Antibody Fv design against a bacterial HIT family protein

Target sequence: MNEPDVPSYRSSTPQGSSAEECPFCRIPAHAMVAASEHGIALLDAFPITPGHTLVVPRIHVASLFELPPGVQSDLWRLVSRVRSVMAEDPRLDGFTVGVNDGIAAGQTVPHAHIHVVPRRTGDVPDPRGGVRWVVPDRAAYWER

Starting Fv, with heavy chain (HC) and light chain (LC) each numbered sequentially: VH: EVQLQESGPSLVKPSQTLSLTCSVTGDSILRNSVSWIRKFPGNKLEYMGYIYYTGYTFYHPSLKSRISITRDTSKNQHYLQLSSVTTEDTATYYCANEELFYWGEGTLVTVSA VL: DIVLTQSPATLSVTPGDSVSLSCRASQSVNIFLHWYQQKSHESPRLLIKYATKLASGIPSRFSGSGSGTDFTLSINSVETEDFGMYFCQQGFIDPYTFGGGTKLEIK

Structure prediction before any mutation:
Amino acid sequence: MNEPDVPSYRSSTPQGSSAEECPFCRIPAHAMVAASEHGIALLDAFPITPGHTLVVPRIHVASLFELPPGVQSDLWRLVSRVRSVMAEDPRLDGFTVGVNDGIAAGQTVPHAHIHVVPRRTGDVPDPRGGVRWVVPDRAAYWER
Amino acid sequence: EVQLQESGPSLVKPSQTLSLTCSVTGDSILRNSVSWIRKFPGNKLEYMGYIYYTGYTFYHPSLKSRISITRDTSKNQHYLQLSSVTTEDTATYYCANEELFYWGEGTLVTVSA
Amino acid sequence: DIVLTQSPATLSVTPGDSVSLSCRASQSVNIFLHWYQQKSHESPRLLIKYATKLASGIPSRFSGSGSGTDFTLSINSVETEDFGMYFCQQGFIDPYTFGGGTKLEIK
């Protein structure tokens, strides 16, 4: 499948009115890859792979886990829908899905967002470990 | 392969509750949503709602006061209930997977006195 | 709700003709537009997913195009088994909606 034909959403802060608006609270319709009752999917402004997508709640909250369980389920469904679209592209061989919850985990925008990162064979020399690499010194357990 | 099959009464009286079962076979049933769709006389299709594998439901706003979608994961079955039916609810009812790519055979339900 | 308008409502053709069916959305659905065929007394059969992707087992004479609000299903050299109803459906935002259908019939 070709890369989704949707515009990237970059620098969402309105010009000249408020310098402190959240980039995920006002996502214009043309930037949405998909949407649900409680969530919006959009391309990451700084993708680490082609098609790197974010799924965000419509409600402004810093932690995904502060959302009601039903809202969390709806967001996971939206993640599943985004992944299914990407999986139509035969060049993609896998997906890394994750959440940085809190400053210690590297969260820099205080509006919850789930990363959906499409992966291709060979995009890194050794993909083993996946999310373990967030702590590099402990990632490669197979070398011990 | 996913297979879906609707079952239930073909005739329901006005003001009663329409109850249908979707039986699902295949390796993805417990982790996938099931959607319900109906086709009216005159070929109009209406998406009614779904249940996700987590138990989360979405209902079409026009049906929200009358619809309930539930499941029994031990039986691989999903259930549609539509209360207070009228003759306007006469339709062929289908269950399908989340994306609507796989459909059951459909079952005609007539609402008549 | 996103309204999908299909045109024409009825299309009468001779086998061997090539045809195009239109679906217009009231607002952008990106590529989340799917096409189905439904013959009498059968359930809908997926033809095209995500505007352009041919579903498994569907003959190559079927194709889809478009994005955003304007979509087309094309059948190159209609065969006798192709007569029936054709529906578009958007899967972009809840609730999913369907077009009113195009009846493809023998002239």

All structures here are modeled, so every effect on binding is a prediction, not a measurement.

Round 1. Changing LC phenylalanine 32 to leucine, in CDR-L1, is predicted to improve binding greatly. The phenylalanine lies against target Val33 and Ala34 on a strand and Val85 on a helix. Leucine keeps only Val85, while LC Asn30 now reaches target Val33. The smaller hydrophobic side chain may let the loop settle more comfortably. This variant becomes the template, the design that subsequent substitutions build on and are compared with.

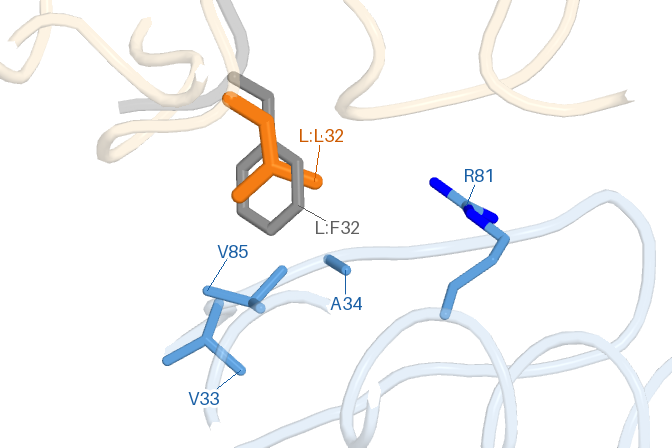
LC phenylalanine 32 to leucine near target Val33, Ala34, Arg81 and Val85, with the old side chain gray, the new one orange and target residues blue. Dashes in these pictures mark polar contacts in a single prediction; only those that persist from model to model count as bonds in the text.

Round 2. LC lysine 53 to glutamate, in CDR-L2, is expected to reduce affinity sharply. The lysine only grazes target Glu88, yet the variant has no reliable modeled pose. Placing a carboxylate beside Glu88 probably turns mild attraction into repulsion. Lys53 stays.

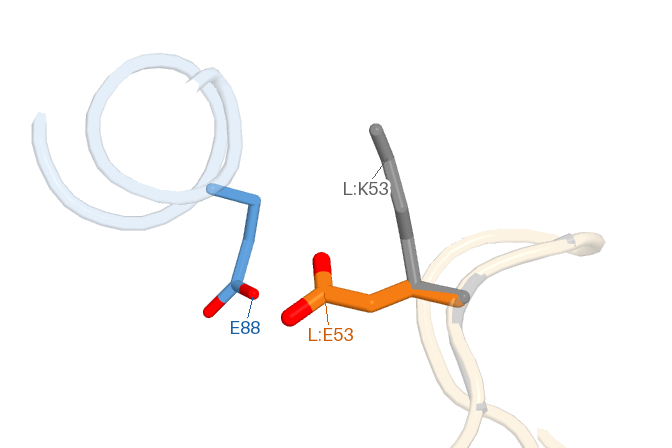
LC lysine 53 to glutamate, overlaid on the template's pose, beside target Glu88.

Round 3. HC threonine 54 to aspartate, LC leucine 32 to phenylalanine and LC glycine 91 to alanine together underperform badly in silico. In the template, HC Thr54 hydrogen-bonds to target Ser73, LC Leu32 touches target Val85, and the LC Gly91 backbone bonds to target Arg81. The variant cannot be placed with confidence. Undoing round 1 plausibly contributes, but the effects cannot be separated, and none of the substitutions is kept.

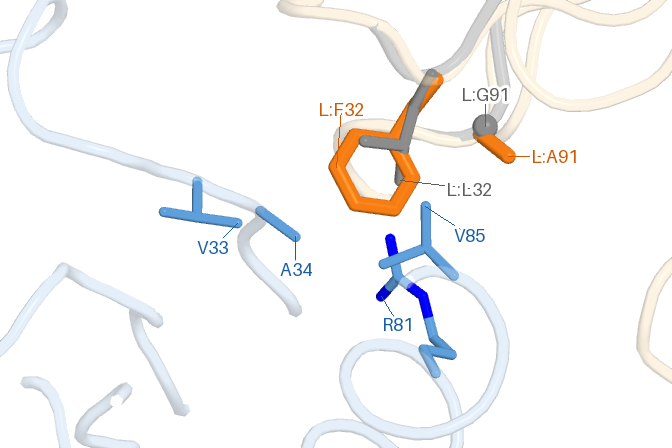
LC leucine 32 to phenylalanine and glycine 91 to alanine, with target Val33, Ala34, Arg81 and Val85.

Round 4. With HC tyrosine 52 to phenylalanine, in CDR-H2, predicted binding is essentially unchanged. The ring still rests against target Arg77 and now also meets Trp76. The hydroxyl appears dispensable here, and the template remains as it is.

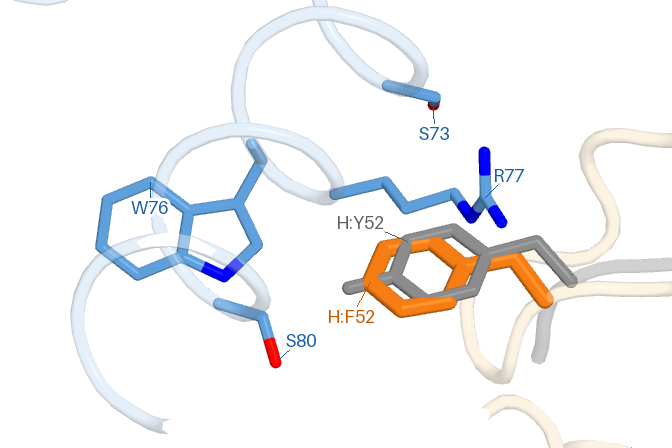
HC tyrosine 52 to phenylalanine, with target Ser73, Trp76, Arg77 and Ser80.

Round 5. Pairing HC tyrosine 52 to glutamate with LC tyrosine 50 to phenylalanine is predicted to impair binding severely. The template sets HC Tyr52 against target Arg77 and LC Tyr50 against target Val85 and Glu88, whereas the variant yields no trustworthy pose. Glutamate could in principle pair with arginine, but it gives up the ring's broad surface. That is a plausible cause, though not an isolated one, and both tyrosines stay.

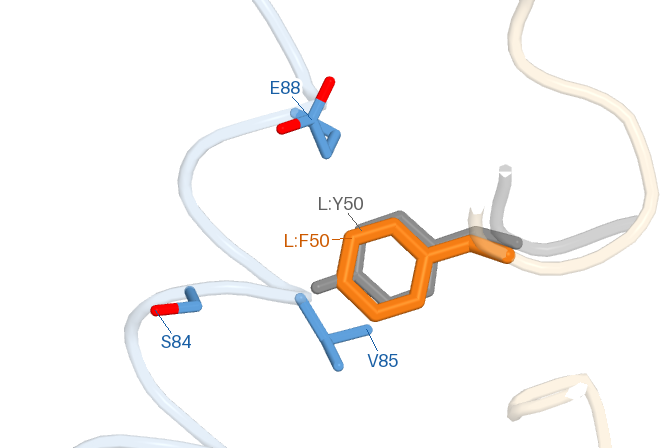
LC tyrosine 50 to phenylalanine, with target Ser84, Val85 and Glu88.

Round 6. After LC isoleucine 93 to histidine, in CDR-L3, the Fv is predicted to bind far more weakly. The isoleucine contacts target Ala35, and no dependable pose emerges for histidine. The rigid imidazole may fit poorly here, and it offers no negative charge to nearby target Arg58. The substitution is dropped.

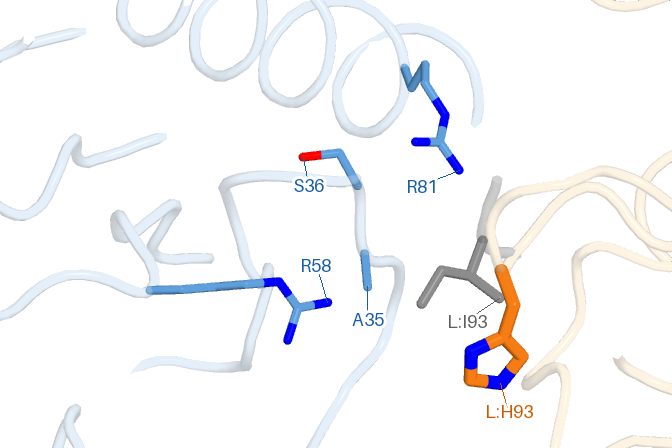
LC isoleucine 93 to histidine, overlaid on the template's pose, with target Ala35, Ser36, Arg58 and Arg81.

Round 7. The combination of HC tyrosine 50 to aspartate, LC asparagine 30 to alanine and LC phenylalanine 92 to asparagine underperforms in silico. HC Asp50 replaces the tyrosine's hydrogen bond and ring contact to target Arg77 with a salt bridge, while HC Glu98 loses its own bridge to that arginine. LC Ala30 hardly reaches target Val33. LC Asn92 preserves the backbone bonds to target Ala35 and Arg81 and adds one to the Val33 backbone, but gives up the ring's packing against Met32 and Val33. That lost nonpolar cover may outweigh the polar gains, which include a salt bridge from HC Lys64 to target Glu37. The template stands.

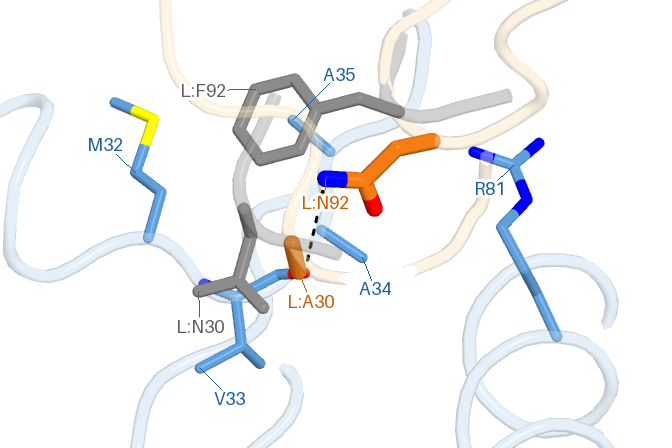
LC phenylalanine 92 to asparagine and asparagine 30 to alanine, with target Met32, Val33, Ala34, Ala35 and Arg81.

Round 8. HC threonine 54 to aspartate plus LC leucine 32 to phenylalanine is expected to reduce affinity greatly. As in round 3, the template's contacts at target Ser73 and Val85 give way to an uncertain pose, so LC Ala91 is not needed for that result. HC Asp54 might be repelled by target Asp74, next to Ser73, but it is not tested alone. Neither substitution is retained.

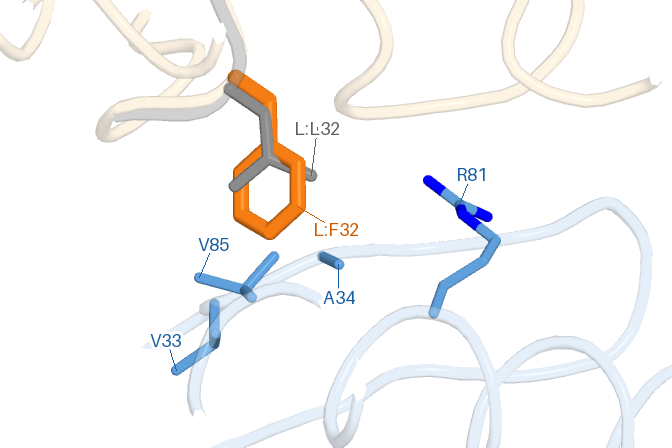
LC leucine 32 to phenylalanine, with target Val33, Ala34, Arg81 and Val85.

Round 9. HC tyrosine 53 to isoleucine, made with LC leucine 32 to phenylalanine, is predicted to impair binding substantially. HC Tyr53 both touches and hydrogen-bonds to target Trp76, while isoleucine makes no lasting contact. LC Phe32 regains target Val33 and Ala34, and LC Asn30 loses Val33, reversing round 1. HC Tyr52 gains a bond to target Ser80, evidently too little to compensate. Both substitutions may cost something, and both are discarded.

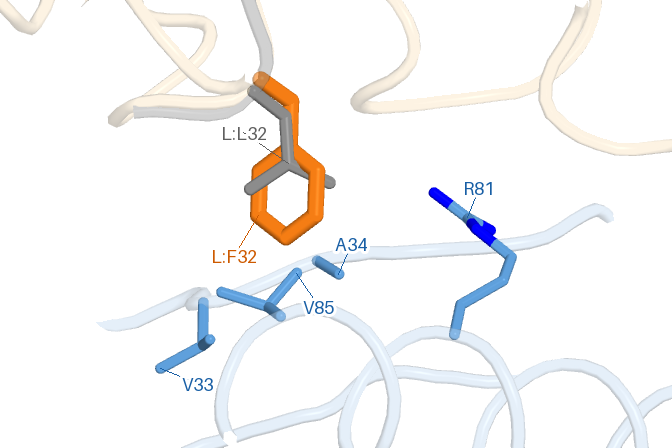
LC leucine 32 to phenylalanine, shown against target Val33, Ala34, Arg81 and Val85.

Round 10. HC glutamate 98 to tryptophan, in CDR-H3, underperforms by a wide margin in silico. The glutamate forms a salt bridge with target Arg77, and the tryptophan variant has no credible pose. A bulky indole probably crowds the target helix, besides removing a negative charge near its arginines. Glu98 stays.

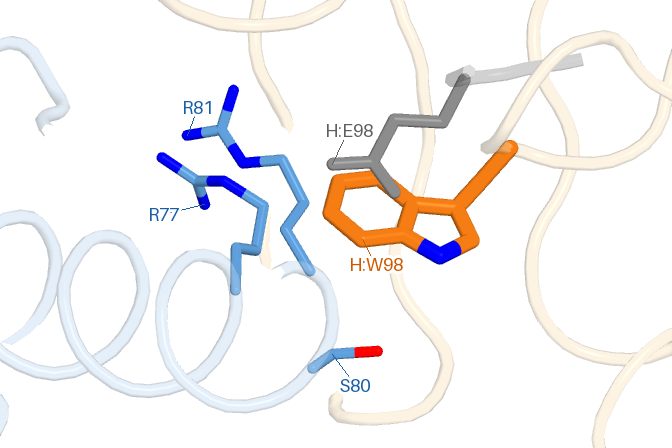
HC glutamate 98 to tryptophan, with target Arg77, Ser80 and Arg81.

Round 11. With HC tyrosine 52 to phenylalanine and LC tyrosine 50 to phenylalanine, the Fv is predicted to bind more weakly. HC Phe52 meets target Trp76 and Arg77, as in round 4. LC Phe50 keeps target Val85 and Glu88 and adds Ser84, and LC Lys53 closes on Glu88. Since HC Phe52 alone is neutral, suspicion falls on the lost LC Tyr50 hydroxyl, although the contacts do not explain the decline. The pair is not adopted.

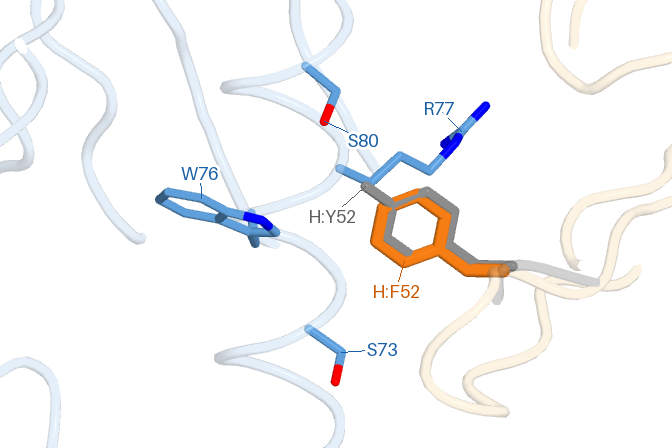
HC tyrosine 52 to phenylalanine, shown against target Ser73, Trp76, Arg77 and Ser80.

Round 12. Together, HC tyrosine 50 to aspartate, LC isoleucine 31 to serine and LC glycine 91 to serine are expected to enhance affinity. HC Asp50 again takes over the salt bridge to target Arg77 from HC Glu98. HC Tyr56 now lies against that arginine, and HC Tyr52 hydrogen-bonds to target Ser80 and the Trp76 backbone. Neither serine holds a steady contact, so the LC loses a faint touch on target Val85 and a backbone bond to Arg81, along with the contact between LC Asn30 and target Val33. The rearrangement around Arg77 may explain the gain, but it also occurs in round 7, so Asp50 cannot take sole credit. All three substitutions enter the template.

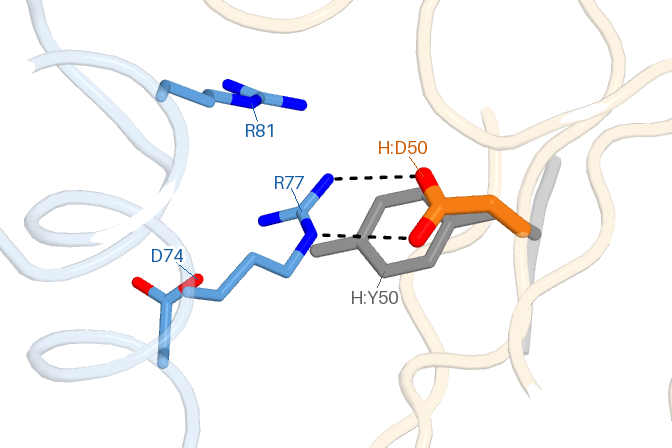
HC tyrosine 50 to aspartate, with target Asp74, Arg77 and Arg81.

Round 13. HC phenylalanine 58 to tryptophan, LC phenylalanine 92 to tyrosine and LC aspartate 94 to lysine are jointly predicted to impair binding drastically. In the template, HC Phe58 contacts target Glu37 and Arg77, and LC Phe92 covers target Met32 through Ala34. LC Asp94 bridges to both target Arg77 and Arg81, despite lying near Asp74. The variant has no convincing pose. Lysine facing those arginines is the likeliest cause, though the enlarged rings may also clash. None is carried forward.

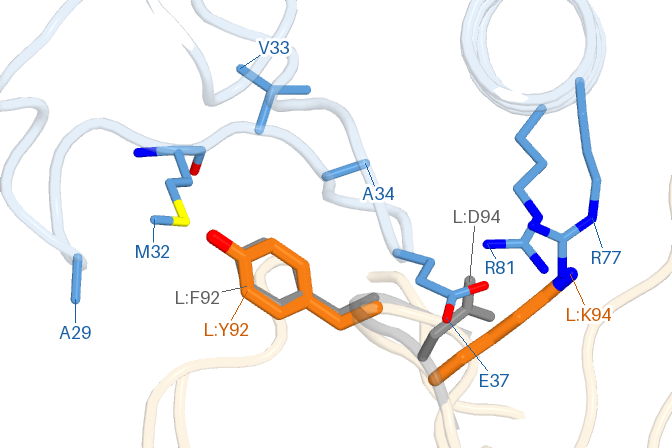
LC aspartate 94 to lysine and phenylalanine 92 to tyrosine, overlaid on the template's pose, with target Met32, Val33, Ala34, Glu37, Arg77 and Arg81.

Round 14. HC tyrosine 52 to phenylalanine combined with LC isoleucine 93 to aspartate outperforms the template in silico. HC Phe52 gives up the hydroxyl's bonds but still lies against target Trp76, Arg77 and Ser80. HC Glu98 now bonds to Ser80, and HC Tyr56 loses target His38. LC Asp93 keeps target Ala35 and adds a salt bridge to Arg58. That bridge is the probable source of the gain, although Phe52 was tested alone only on an earlier template. Both substitutions are kept.

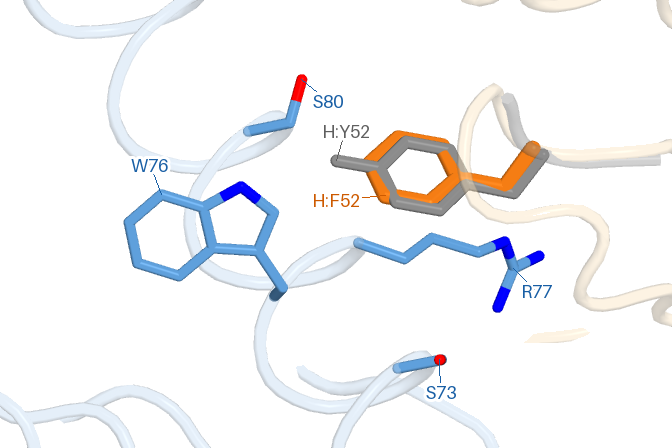
HC tyrosine 52 to phenylalanine beside target Ser73, Trp76, Arg77 and Ser80.

Round 15. HC glutamate 98 to aspartate leaves expected affinity about level. The shorter side chain loses the hydrogen bond to target Ser80 and makes no stable contact, suggesting that this bond contributes little. The template keeps Glu98.

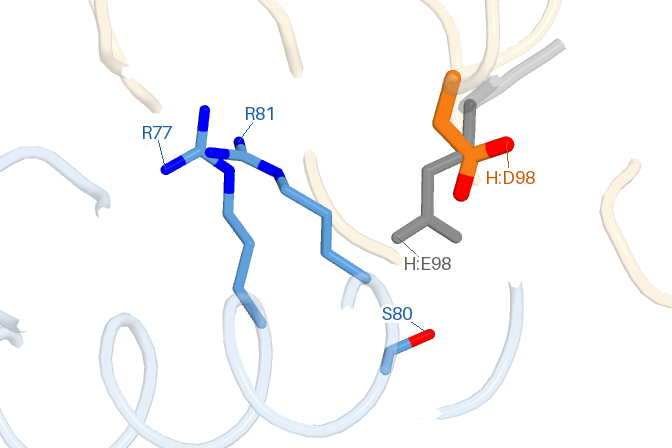
HC glutamate 98 to aspartate, with target Arg77, Ser80 and Arg81.

The best design is the round 14 template, which has a confidently modeled interface and is predicted to bind far more tightly than the starting Fv. It carries HC Asp50 and Phe52 with LC Ser31, Leu32, Ser91 and Asp93.

Final sequence: VH: EVQLQESGPSLVKPSQTLSLTCSVTGDSILRNSVSWIRKFPGNKLEYMGDIFYTGYTFYHPSLKSRISITRDTSKNQHYLQLSSVTTEDTATYYCANEELFYWGEGTLVTVSA VL: DIVLTQSPATLSVTPGDSVSLSCRASQSVNSLLHWYQQKSHESPRLLIKYATKLASGIPSRFSGSGSGTDFTLSINSVETEDFGMYFCQQSFDDPYTFGGGTKLEIK

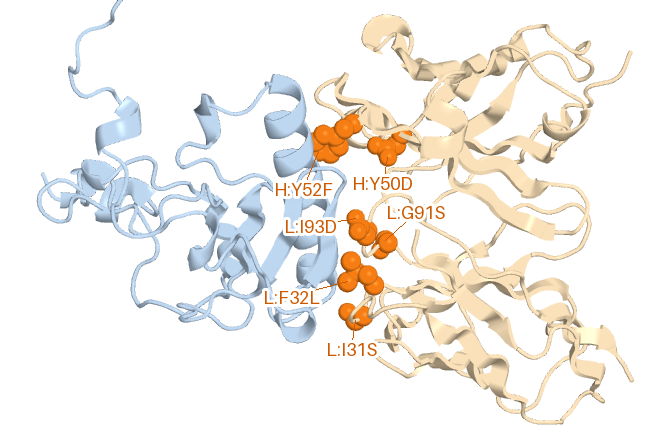
The whole final complex, with the target pale blue, the binder pale orange and side chains that differ from the start as orange spheres.

The predictions favor a binder that meets this target's arginines with carboxylates: HC Asp50 at Arg77, LC Asp94 at Arg77 and Arg81, and LC Asp93 at Arg58. Aromatic side chains at HC 52, 53, 56 and 58 suit the surface around target Trp76 and Arg77, with tyrosine and phenylalanine both tolerated at 52. On the LC, the models favor Phe92 over the target's Met32 to Ala34 stretch, leucine rather than phenylalanine at 32 against Val85, and Lys49, Tyr50 and Lys53 around Glu88.

They argue against glutamate at LC 53, histidine at LC 93 and tryptophan at HC 98, where either acidic residue serves. Lysine at LC 94, aspartate at HC 54, phenylalanine at LC 50 and loss of the rings at HC 52, HC 53 or LC 92 also look unfavorable, though that evidence comes only from combined substitutions.